Q: The target is N-(5'-phosphoribosyl)anthranilate isomerase from Bacillus velezensis, and the binder is a 64-residue minibinder.
Target sequence: MKKPEVKYCGIRSKRDYELAAASGADYLGFIFAASKRRVTPGEVRKWKEKVLTDKKHVGVFVNETIENIAQIASDLALDVIQLHGDESPEDARRLRPLVRSEIWKALHHGEGTLRQMAQFAPAVDGYVIDSSVKGMRGGTGIAFSWARVPLYRKQAQNANKRCFIAGGVNPETITGLLRSRPCGIDLASGIEKNGQKDQTLIRLLEERMNHYVSISK
Starting binder sequence: MRRIIRMIRRLIKELIKIAKRLIKLARSGGPGNPEEFRRKFREFFRVFQRLVRLIRVFIRRLRQ

Folding the sequences together gives this model.
Amino acid sequence: MKKPEVKYCGIRSKRDYELAAASGADYLGFIFAASKRRVTPGEVRKWKEKVLTDKKHVGVFVNETIENIAQIASDLALDVIQLHGDESPEDARRLRPLVRSEIWKALHHGEGTLRQMAQFAPAVDGYVIDSSVKGMRGGTGIAFSWARVPLYRKQAQNANKRCFIAGGVNPETITGLLRSRPCGIDLASGIEKNGQKDQTLIRLLEERMNHYVSISK
Amino acid sequence: MRRIIRMIRRLIKELIKIAKRLIKLARSGGPGNPEEFRRKFREFFRVFQRLVRLIRVFIRRLRQ
């Protein structure tokens, strides 16, 4: 199978940045909104000045003003702006001429998700779909949630958009997700130990991904 | 040192690929091509910015 793109999000220290920069990730994510993983643009700038990497940088925003998003994206030369709040397709359209970044919209997995993807398609370059499932009982929660991944993948592919799957992704669950053939995966806590990115978890995730990809045709 | 040179080579190859696509889009014409051209131009710019940053970090390390 084709290897999915990988995003490690919630990088909140120079050490985490160095680990992620040396990893197999394609995208490094930084949260500029209220979060236990929040960072400032200044912190990210300092790390970028010291660490050699050609990986892509994603800024995550929640209901931030278009002007401030554009400023930060320019200051950090962000490759991607991820809108993770209640932003509308019109907000994304207004942002487009102000930036050179790709624009992604985060959506929650649910009944309306395919419709929301269609509504955003003219305005964004991709999606991050949170596949977490509330209220699911027994051992079927994550697997049931990922049953819809092929539908999201096919709709995004048909519209020539990126599609990342987030929520419950870690070394224990990655093989199950890969059976749904995602185009991309996005994770933060699944490779963390004690609030920090963990090199052993990163290695394990990537070994399991690489193994699955090598034996799947 | 070898690692940074490989990164720079990869980015340069990507820039050339995008530039070839931009030239093809500019020559083909048509109503849908202006938006695809703008999208590809933004991509070219992003890759170029990554290359410039990488070179700046590399030069800074050589001066230490």
Structures and outcomes here are all computed; no binding has been measured. The first mutant is Q49D. Q49 sits on the binder's helix 2 and makes only slight contact with the target's A77. Claim: Q49D is predicted to be a better binder than the starting design. Agree or disagree?

A: Disagree; predicted binding is about equal, so the start remains the running best. D49 gains a salt bridge with the target's R100, and the binder's R42 now also rests against the target's R96. An acid facing an arginine is sensible chemistry, but here it seems to add little by itself.

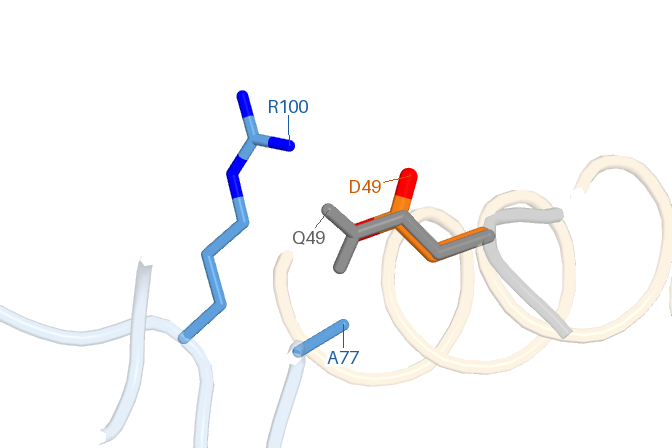
Close-up of Q49D with target residues A77 and R100; the old side chain is gray, the new one orange and the target blue. Only one of the repeated predictions is pictured each time, with dashes for its possible hydrogen bonds; a bond that most other predictions lack is treated as absent in the text.

Q: Next is R50V+L54I, also made on the start. Both residues are on helix 2. R50 lies against the target's K56 and D79 and forms a salt bridge with D79, while L54 sits against the target's L52. Can I order this mutant without worrying about losing predicted binding?

A: No, predicted binding drops a long way. The model no longer settles on a placement for the binder, so no new contacts can be read for V50 or I54. Valine has no charge to offer D79, which probably hurts, but the two mutations come together and the blame can't be divided. The start stays the running best.

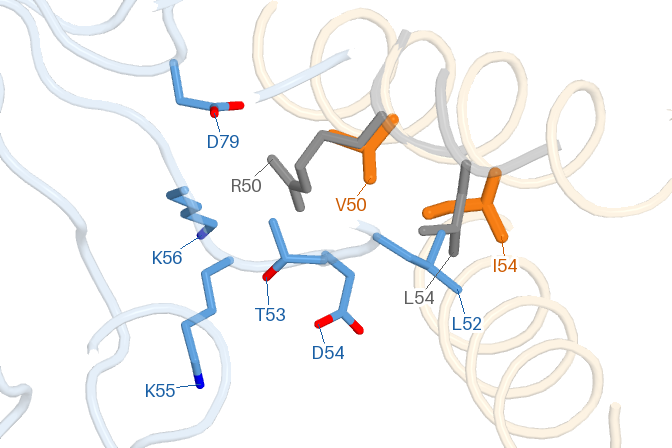
Close-up of R50V+L54I with target residues L52, T53, D54, K55, K56 and D79.

Q: Now F45G+Q49D+R61Q, still on the start and all on helix 2. F45 lies against the target's R100. Q49 grazes A77. R61 lies against L52 and its side chain hydrogen-bonds to the backbone of K50. Claim: this mutant and the running best are predicted to bind about equally. True or false?

A: False; the mutant is predicted to bind far better, and all three mutations carry forward as the new running best. G45 keeps only a slight touch on R100, D49 forms the salt bridge with R100, and Q61 keeps both of R61's contacts. Binder I4 loses most of its contact with L52. Q49D alone is neutral on the start, so the gain probably needs F45G, R61Q or the combination. The contacts don't say which.

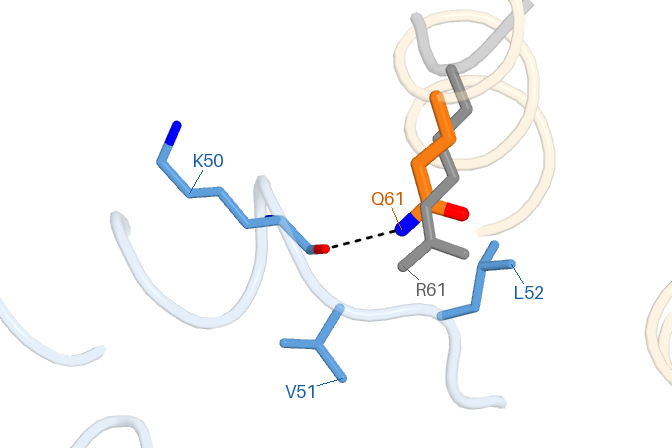
Close-up of the R61Q mutation with target residues K50, V51 and L52.

Q: On that new running best comes R46N. R46, on helix 2, lies against the target's D79, R100 and S101, hydrogen-bonds through its side chain to the backbone of R100, and forms a salt bridge with E102. Is R46N tolerated without loss of predicted affinity?

A: No, much of the predicted affinity is lost, and the running best doesn't change. N46 still reaches R100, including the hydrogen bond to its backbone, but the salt bridge with E102 and the contacts with D79 and S101 are gone. The likely reason is that asparagine is short, uncharged and polar: it can't replace the charge pair, and it has little nonpolar surface to offer instead.

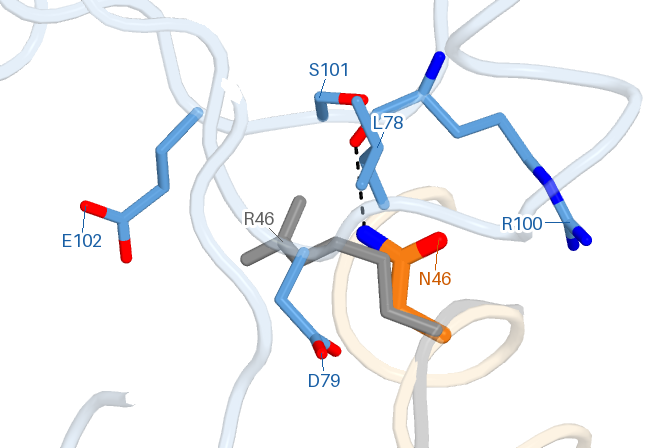
Close-up of R46N with target residues L78, D79, R100, S101 and E102.

Q: I4A moves to helix 1. In the running best, I4 makes only marginal contact with the target's L52. Characterise the predicted effect of I4A on binding.

A: Favourable: predicted binding improves, and I4A joins the running best. Although alanine is smaller, A4 now sits properly against L52, and the binder's D49 gains contact with A77. This is a single mutation, so the credit is its own. Perhaps the smaller side chain lets the helix settle closer to L52, though that is an inference.

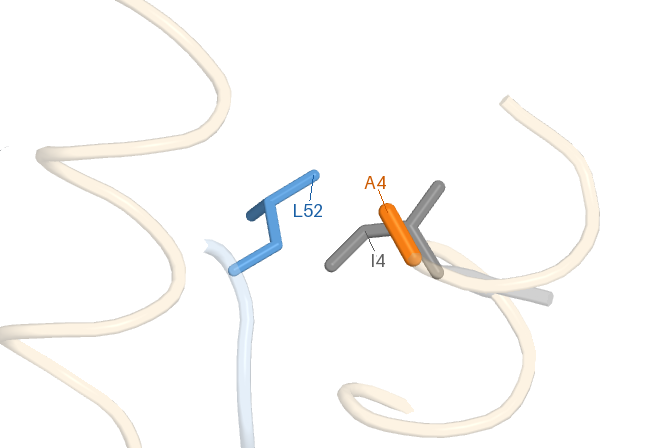
Close-up of I4A with target residue L52.

Q: Next, L11N+R42W+R50E. L11, on helix 1, just brushes the target's D54. On helix 2, R42 rests against R100 with R96, another positive charge, nearby; R50 contacts K56 and D79, pairing with D79 in a salt bridge. Claim: this mutant is predicted to be a better binder than the running best. Agree or disagree?

A: Disagree; it is predicted to bind far worse, and the running best stands. None of the three new residues has a reliable placement. R50E puts a negative charge where the binder's arginine paired with the target's D79, so repulsion there is a fair suspicion. With three mutations at once, it remains only that.

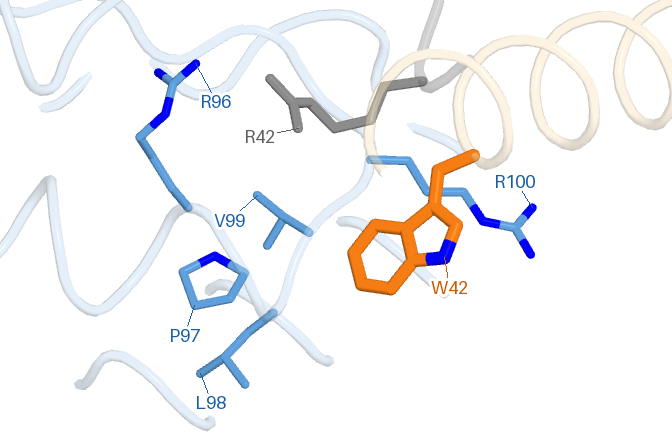
Close-up of the R42W mutation with target residues R96, P97, L98, V99 and R100.

Q: Back to position 4 on helix 1, with A4N. A4 sits against the target's L52. Can I order A4N without worrying about losing predicted binding?

A: No, predicted binding falls sharply, and A4 stays in the running best. N4 still lies against L52, so the list of contacts looks the same. What differs is chemistry: asparagine's polar amide is probably a poor partner for a leucine, where alanine's small nonpolar side chain suits it.

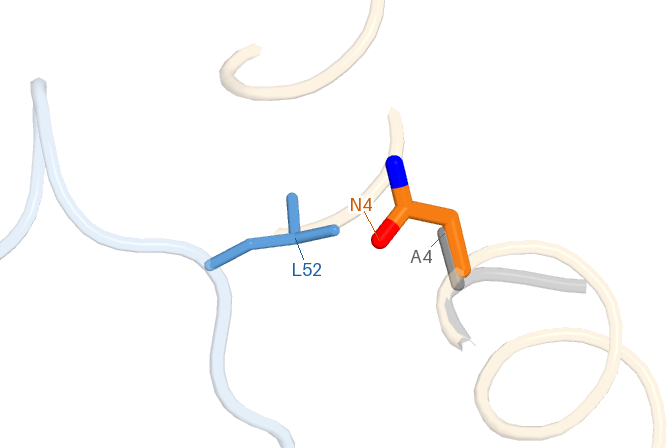
Close-up of A4N with target residue L52.

Q: R53N+L54V changes two neighbours on helix 2. R53 lies against the target's K48, a like charge, and its side chain hydrogen-bonds to the backbone of K48, V51 and T53. L54 sits against L52 and T53. Claim: this mutant and the running best are predicted to bind about equally. True or false?

A: False; the mutant is predicted to bind better, and both mutations carry forward. It does so despite giving up contacts: N53 only grazes K48, and V54 now lies against D54. Binder M7 gains contact with L52. Removing a positive charge from beside K48 may help, but the mutations aren't separated, and the contacts don't fully explain the gain.

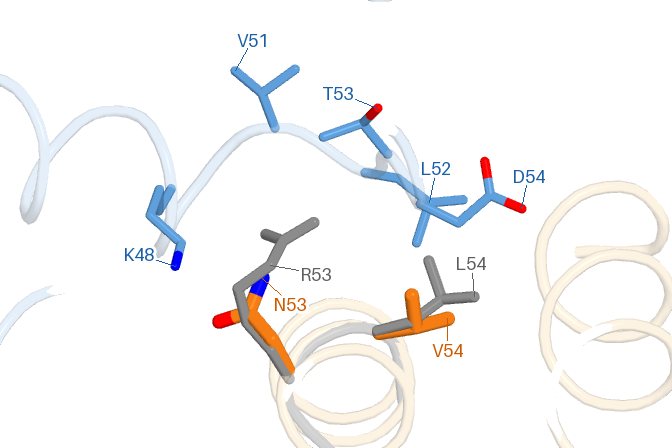
Close-up of R53N+L54V with target residues K48, V51, L52, T53 and D54.

Q: On this running best, M7N+G45W. M7, on helix 1, lies against the target's L52, T53 and D54. G45, on helix 2, has only a light touch on R100. Is the mutant tolerated without loss of predicted affinity?

A: No, the predicted loss is large, and the running best is unchanged. Neither N7 nor W45 gets a dependable position in the model. M7N swaps a nonpolar side chain beside L52 for a polar one, and G45W puts the bulkiest side chain where there was none. Either could plausibly do harm; this pair can't tell them apart.

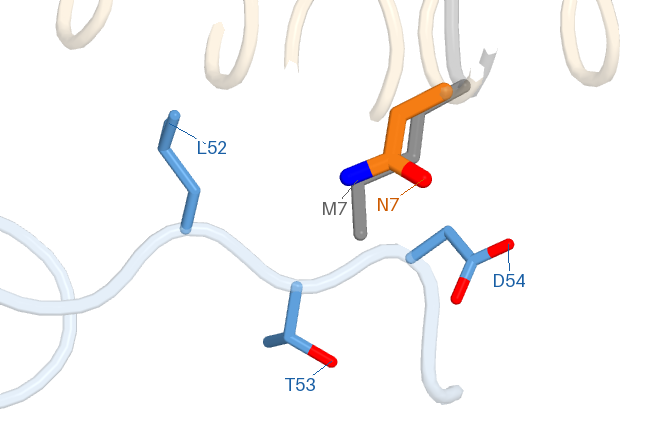
Close-up of the M7N mutation with target residues L52, T53 and D54.

Q: R42K+R46L, both on helix 2. R42 sits against R100 and near the like-charged R96. R46 contacts D79, R100 and S101, hydrogen-bonds to the backbone of R100 and pairs with E102. Characterise the predicted effect on binding.

A: Neutral: predicted binding is essentially unaltered, and the running best stays. K42 keeps to R100 and hydrogen-bonds to the backbone of R96 and V99. L46 loses the salt bridge with E102 but lies against A77 and R100. So the charge pair isn't indispensable in this context. Leucine's nonpolar contact, or the new bonds from K42, may make up for it.

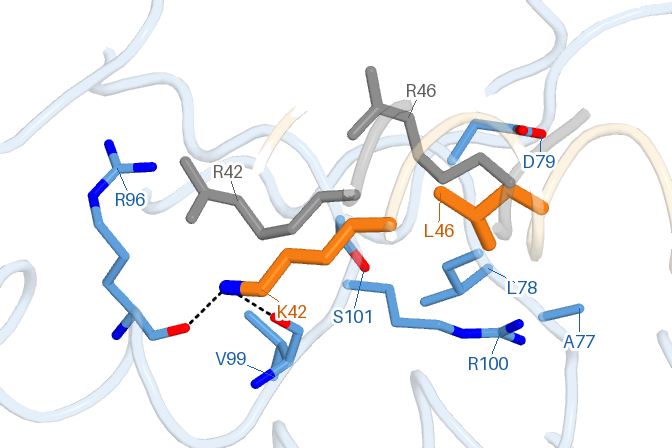
Close-up of R42K+R46L with target residues A77, L78, D79, R96, V99, R100 and S101.

Q: R60D, towards the end of helix 2. R60 has only light contact with the target's E49 and K50. Claim: R60D is predicted to be a better binder than the running best. Agree or disagree?

A: Disagree; it's predicted to be about equal, so R60 stays. D60 still just touches E49, and the binder's R50 picks up a hydrogen bond to the backbone of D54. Even a full reversal of charge matters little here, probably because this side chain has so little contact to lose.

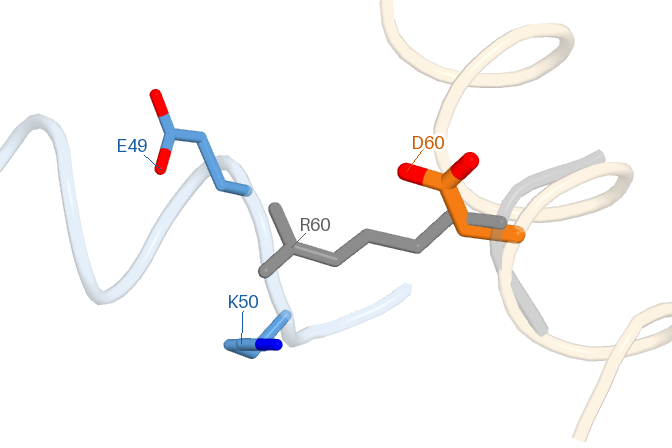
Close-up of R60D with target residues E49 and K50.

Q: R10T+V57Y touches both helices. R10, on helix 1, forms a salt bridge with the target's D54. V57, on helix 2, lies against E49 and L52. Can I order this mutant without worrying about losing predicted binding?

A: No, predicted binding drops heavily, and the running best stands. T10 has no steady contact with the target, so the salt bridge is gone. Y57 lies against K50, V51 and L52, but Q61 loses its hydrogen bond to the backbone of K50. Tyrosine is much larger than valine and may disturb the fit, yet this pair alone can't show which mutation does the damage.

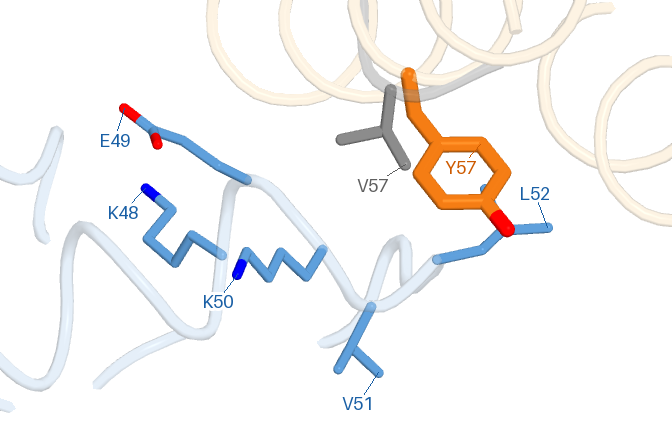
Close-up of the V57Y mutation with target residues K48, E49, K50, V51 and L52.

Q: R46M+Q61F, both on helix 2. R46 has the contacts already described, including the salt bridge with E102. Q61 hydrogen-bonds to the backbone of K50. Claim: this mutant and the running best are predicted to bind about equally. True or false?

A: False; the mutant is predicted to bind worse, and neither mutation is kept. M46 still lies against D79, R100 and S101, but can't pair with E102 or bond to the backbone of R100. F61 merely skims K50 and L52. Both changes give up polar interactions, a likely cost that can't be assigned to one position.

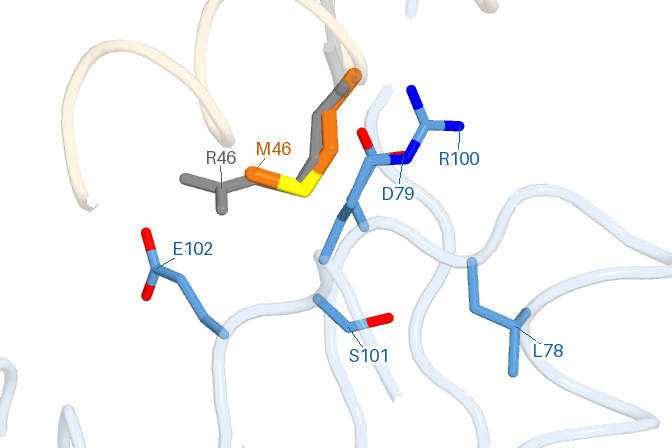
Close-up of the R46M mutation with target residues L78, D79, R100, S101 and E102.

Q: R39K+R42K+R46H, all on helix 2. R39 only grazes the target's N160, R42 rests against R100 near R96, and R46 is as before. Is this mutant tolerated without loss of predicted affinity?

A: No, a great deal of predicted affinity is lost, and the running best remains. K39 has no lasting contact. K42 holds R100 and bonds to the backbone of V99. H46 keeps all of R46's contacts except the salt bridge with E102. Q61 also loses its bond to K50. Histidine's weaker positive charge may contribute, but the contacts don't account for so large a fall.

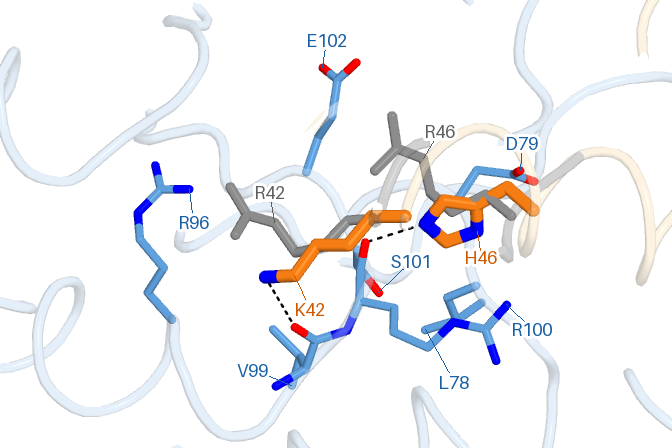
Close-up of R42K and R46H with target residues L78, D79, R96, V99, R100, S101 and E102.

Q: A4W+M7L+D49S. On helix 1, A4 lies against L52, and M7 against L52, T53 and D54. On helix 2, D49 contacts A77 and forms a salt bridge with R100. Characterise the predicted effect on binding.

A: Unfavourable: predicted binding suffers, and the running best keeps its residues. W4 still meets L52 and L7 keeps all of M7's contacts, while S49 has only faint contact with A77 and R100. The uncharged serine can't pair with R100, and tryptophan is far bulkier than alanine. Either may matter, but the three mutations aren't separated.

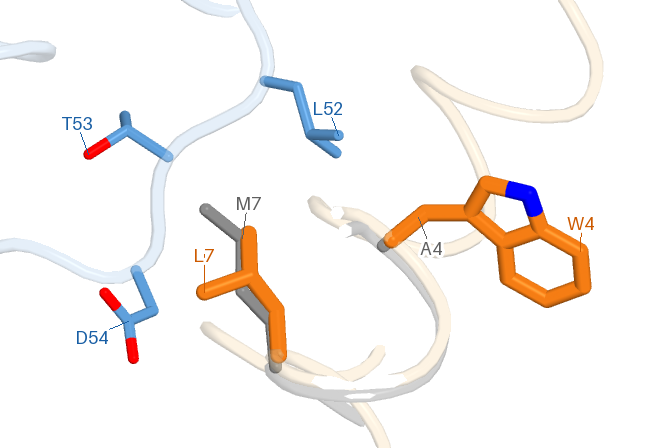
Close-up of A4W and M7L with target residues L52, T53 and D54.

Q: R39E+R60Q, two helix 2 positions with little contact: R39 grazes N160, and R60 lightly meets E49 and K50. Claim: this mutant is predicted to be a better binder than the running best. Agree or disagree?

A: Disagree; predicted binding is about equal, and the running best stays. E39 comes near the target's D125, a like charge, and Q60 still brushes E49. The likely reason for the small effect is that neither original side chain is doing much at the interface.

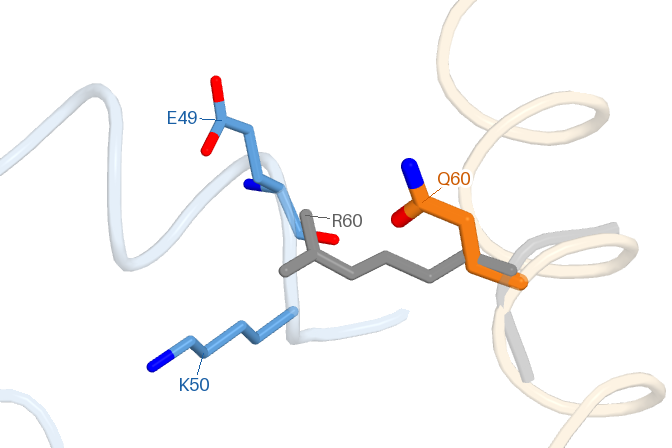
Close-up of the R60Q mutation with target residues E49 and K50.

Q: R10Y, a single mutation on helix 1. R10 forms the salt bridge with the target's D54. Can I order it without worrying about losing predicted binding?

A: Yes, predicted binding should hold steady, though it doesn't improve, so R10 stays. Y10 has just a slight contact with D54, and Q61 loses its bond to the backbone of K50. The salt bridge therefore seems dispensable in the model. That shifts some suspicion for the R10T+V57Y loss towards Y57, although R10T is never tested alone.

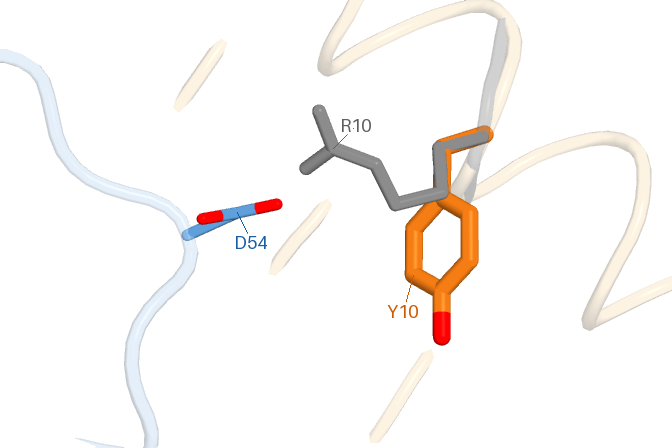
Close-up of R10Y with target residue D54.

Q: R39L+R42W, both on helix 2. R39 grazes N160; R42 rests against R100 near R96. Claim: this mutant and the running best are predicted to bind about equally. True or false?

A: False; the mutant is predicted to bind worse, and the running best is unchanged. L39 barely meets R96, while W42 lies against P97, V99 and R100. That is more contact at position 42, not less, so the contacts don't explain the loss.

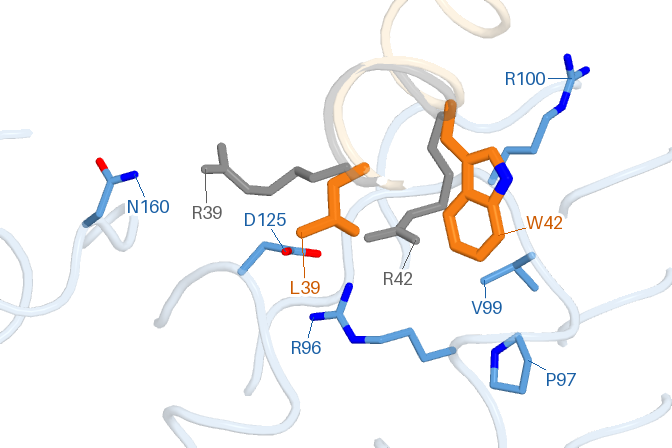
Close-up of R39L+R42W with target residues R96, P97, V99, R100, D125 and N160.

Q: Which design ends up as the overall best?

A: The one carrying F45G+Q49D+R61Q, I4A and R53N+L54V, predicted to bind far better than the start.
Final binder sequence: MRRAIRMIRRLIKELIKIAKRLIKLARSGGPGNPEEFRRKFREFGRVFDRLVNVIRVFIRQLRQ

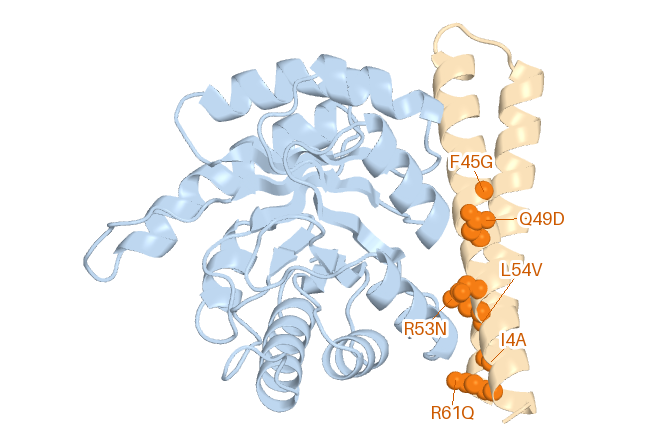
The whole final complex, with the target pale blue, the binder pale orange and the side chains that differ from the start as orange spheres.

Q: What does this target want from a binder, then?

A: The predictions favor two helices with different jobs. Helix 1 meets the target's L52 to D54 stretch and wants small or nonpolar side chains there. Alanine at 4 beats isoleucine and asparagine in single changes. Methionine at 7 is the safe choice, as asparagine appears there only in a failing pair. Position 10 is freer: arginine pairs with D54, but tyrosine does as well.

Helix 2 works on a patch of mixed charge. Arginine at 50 pairs with D79, and both mutants that replace it fall far behind, though always with other changes. Arginine at 46 reaches E102 and R100; asparagine is clearly poor, while leucine holds level alongside R42K. At 42, arginine is the safe choice, lysine is acceptable in that same pair, and tryptophan appears only in losing mutants. An acid at 49 suits R100, though its benefit alone is slight.

Glycine at 45 and glutamine at 61 arrive together in a large gain, as do asparagine at 53 and valine at 54 in a smaller one, so their separate worth is unknown. Valine at 57 is best left alone. Positions 39 and 60 lie at the margin, where 60 especially tolerates change.

What to avoid is a polar side chain against L52, losing the positive charge that faces D79, and adding bulk at 4, 45 or 57, with the caution that the evidence on bulk comes only from combined mutations.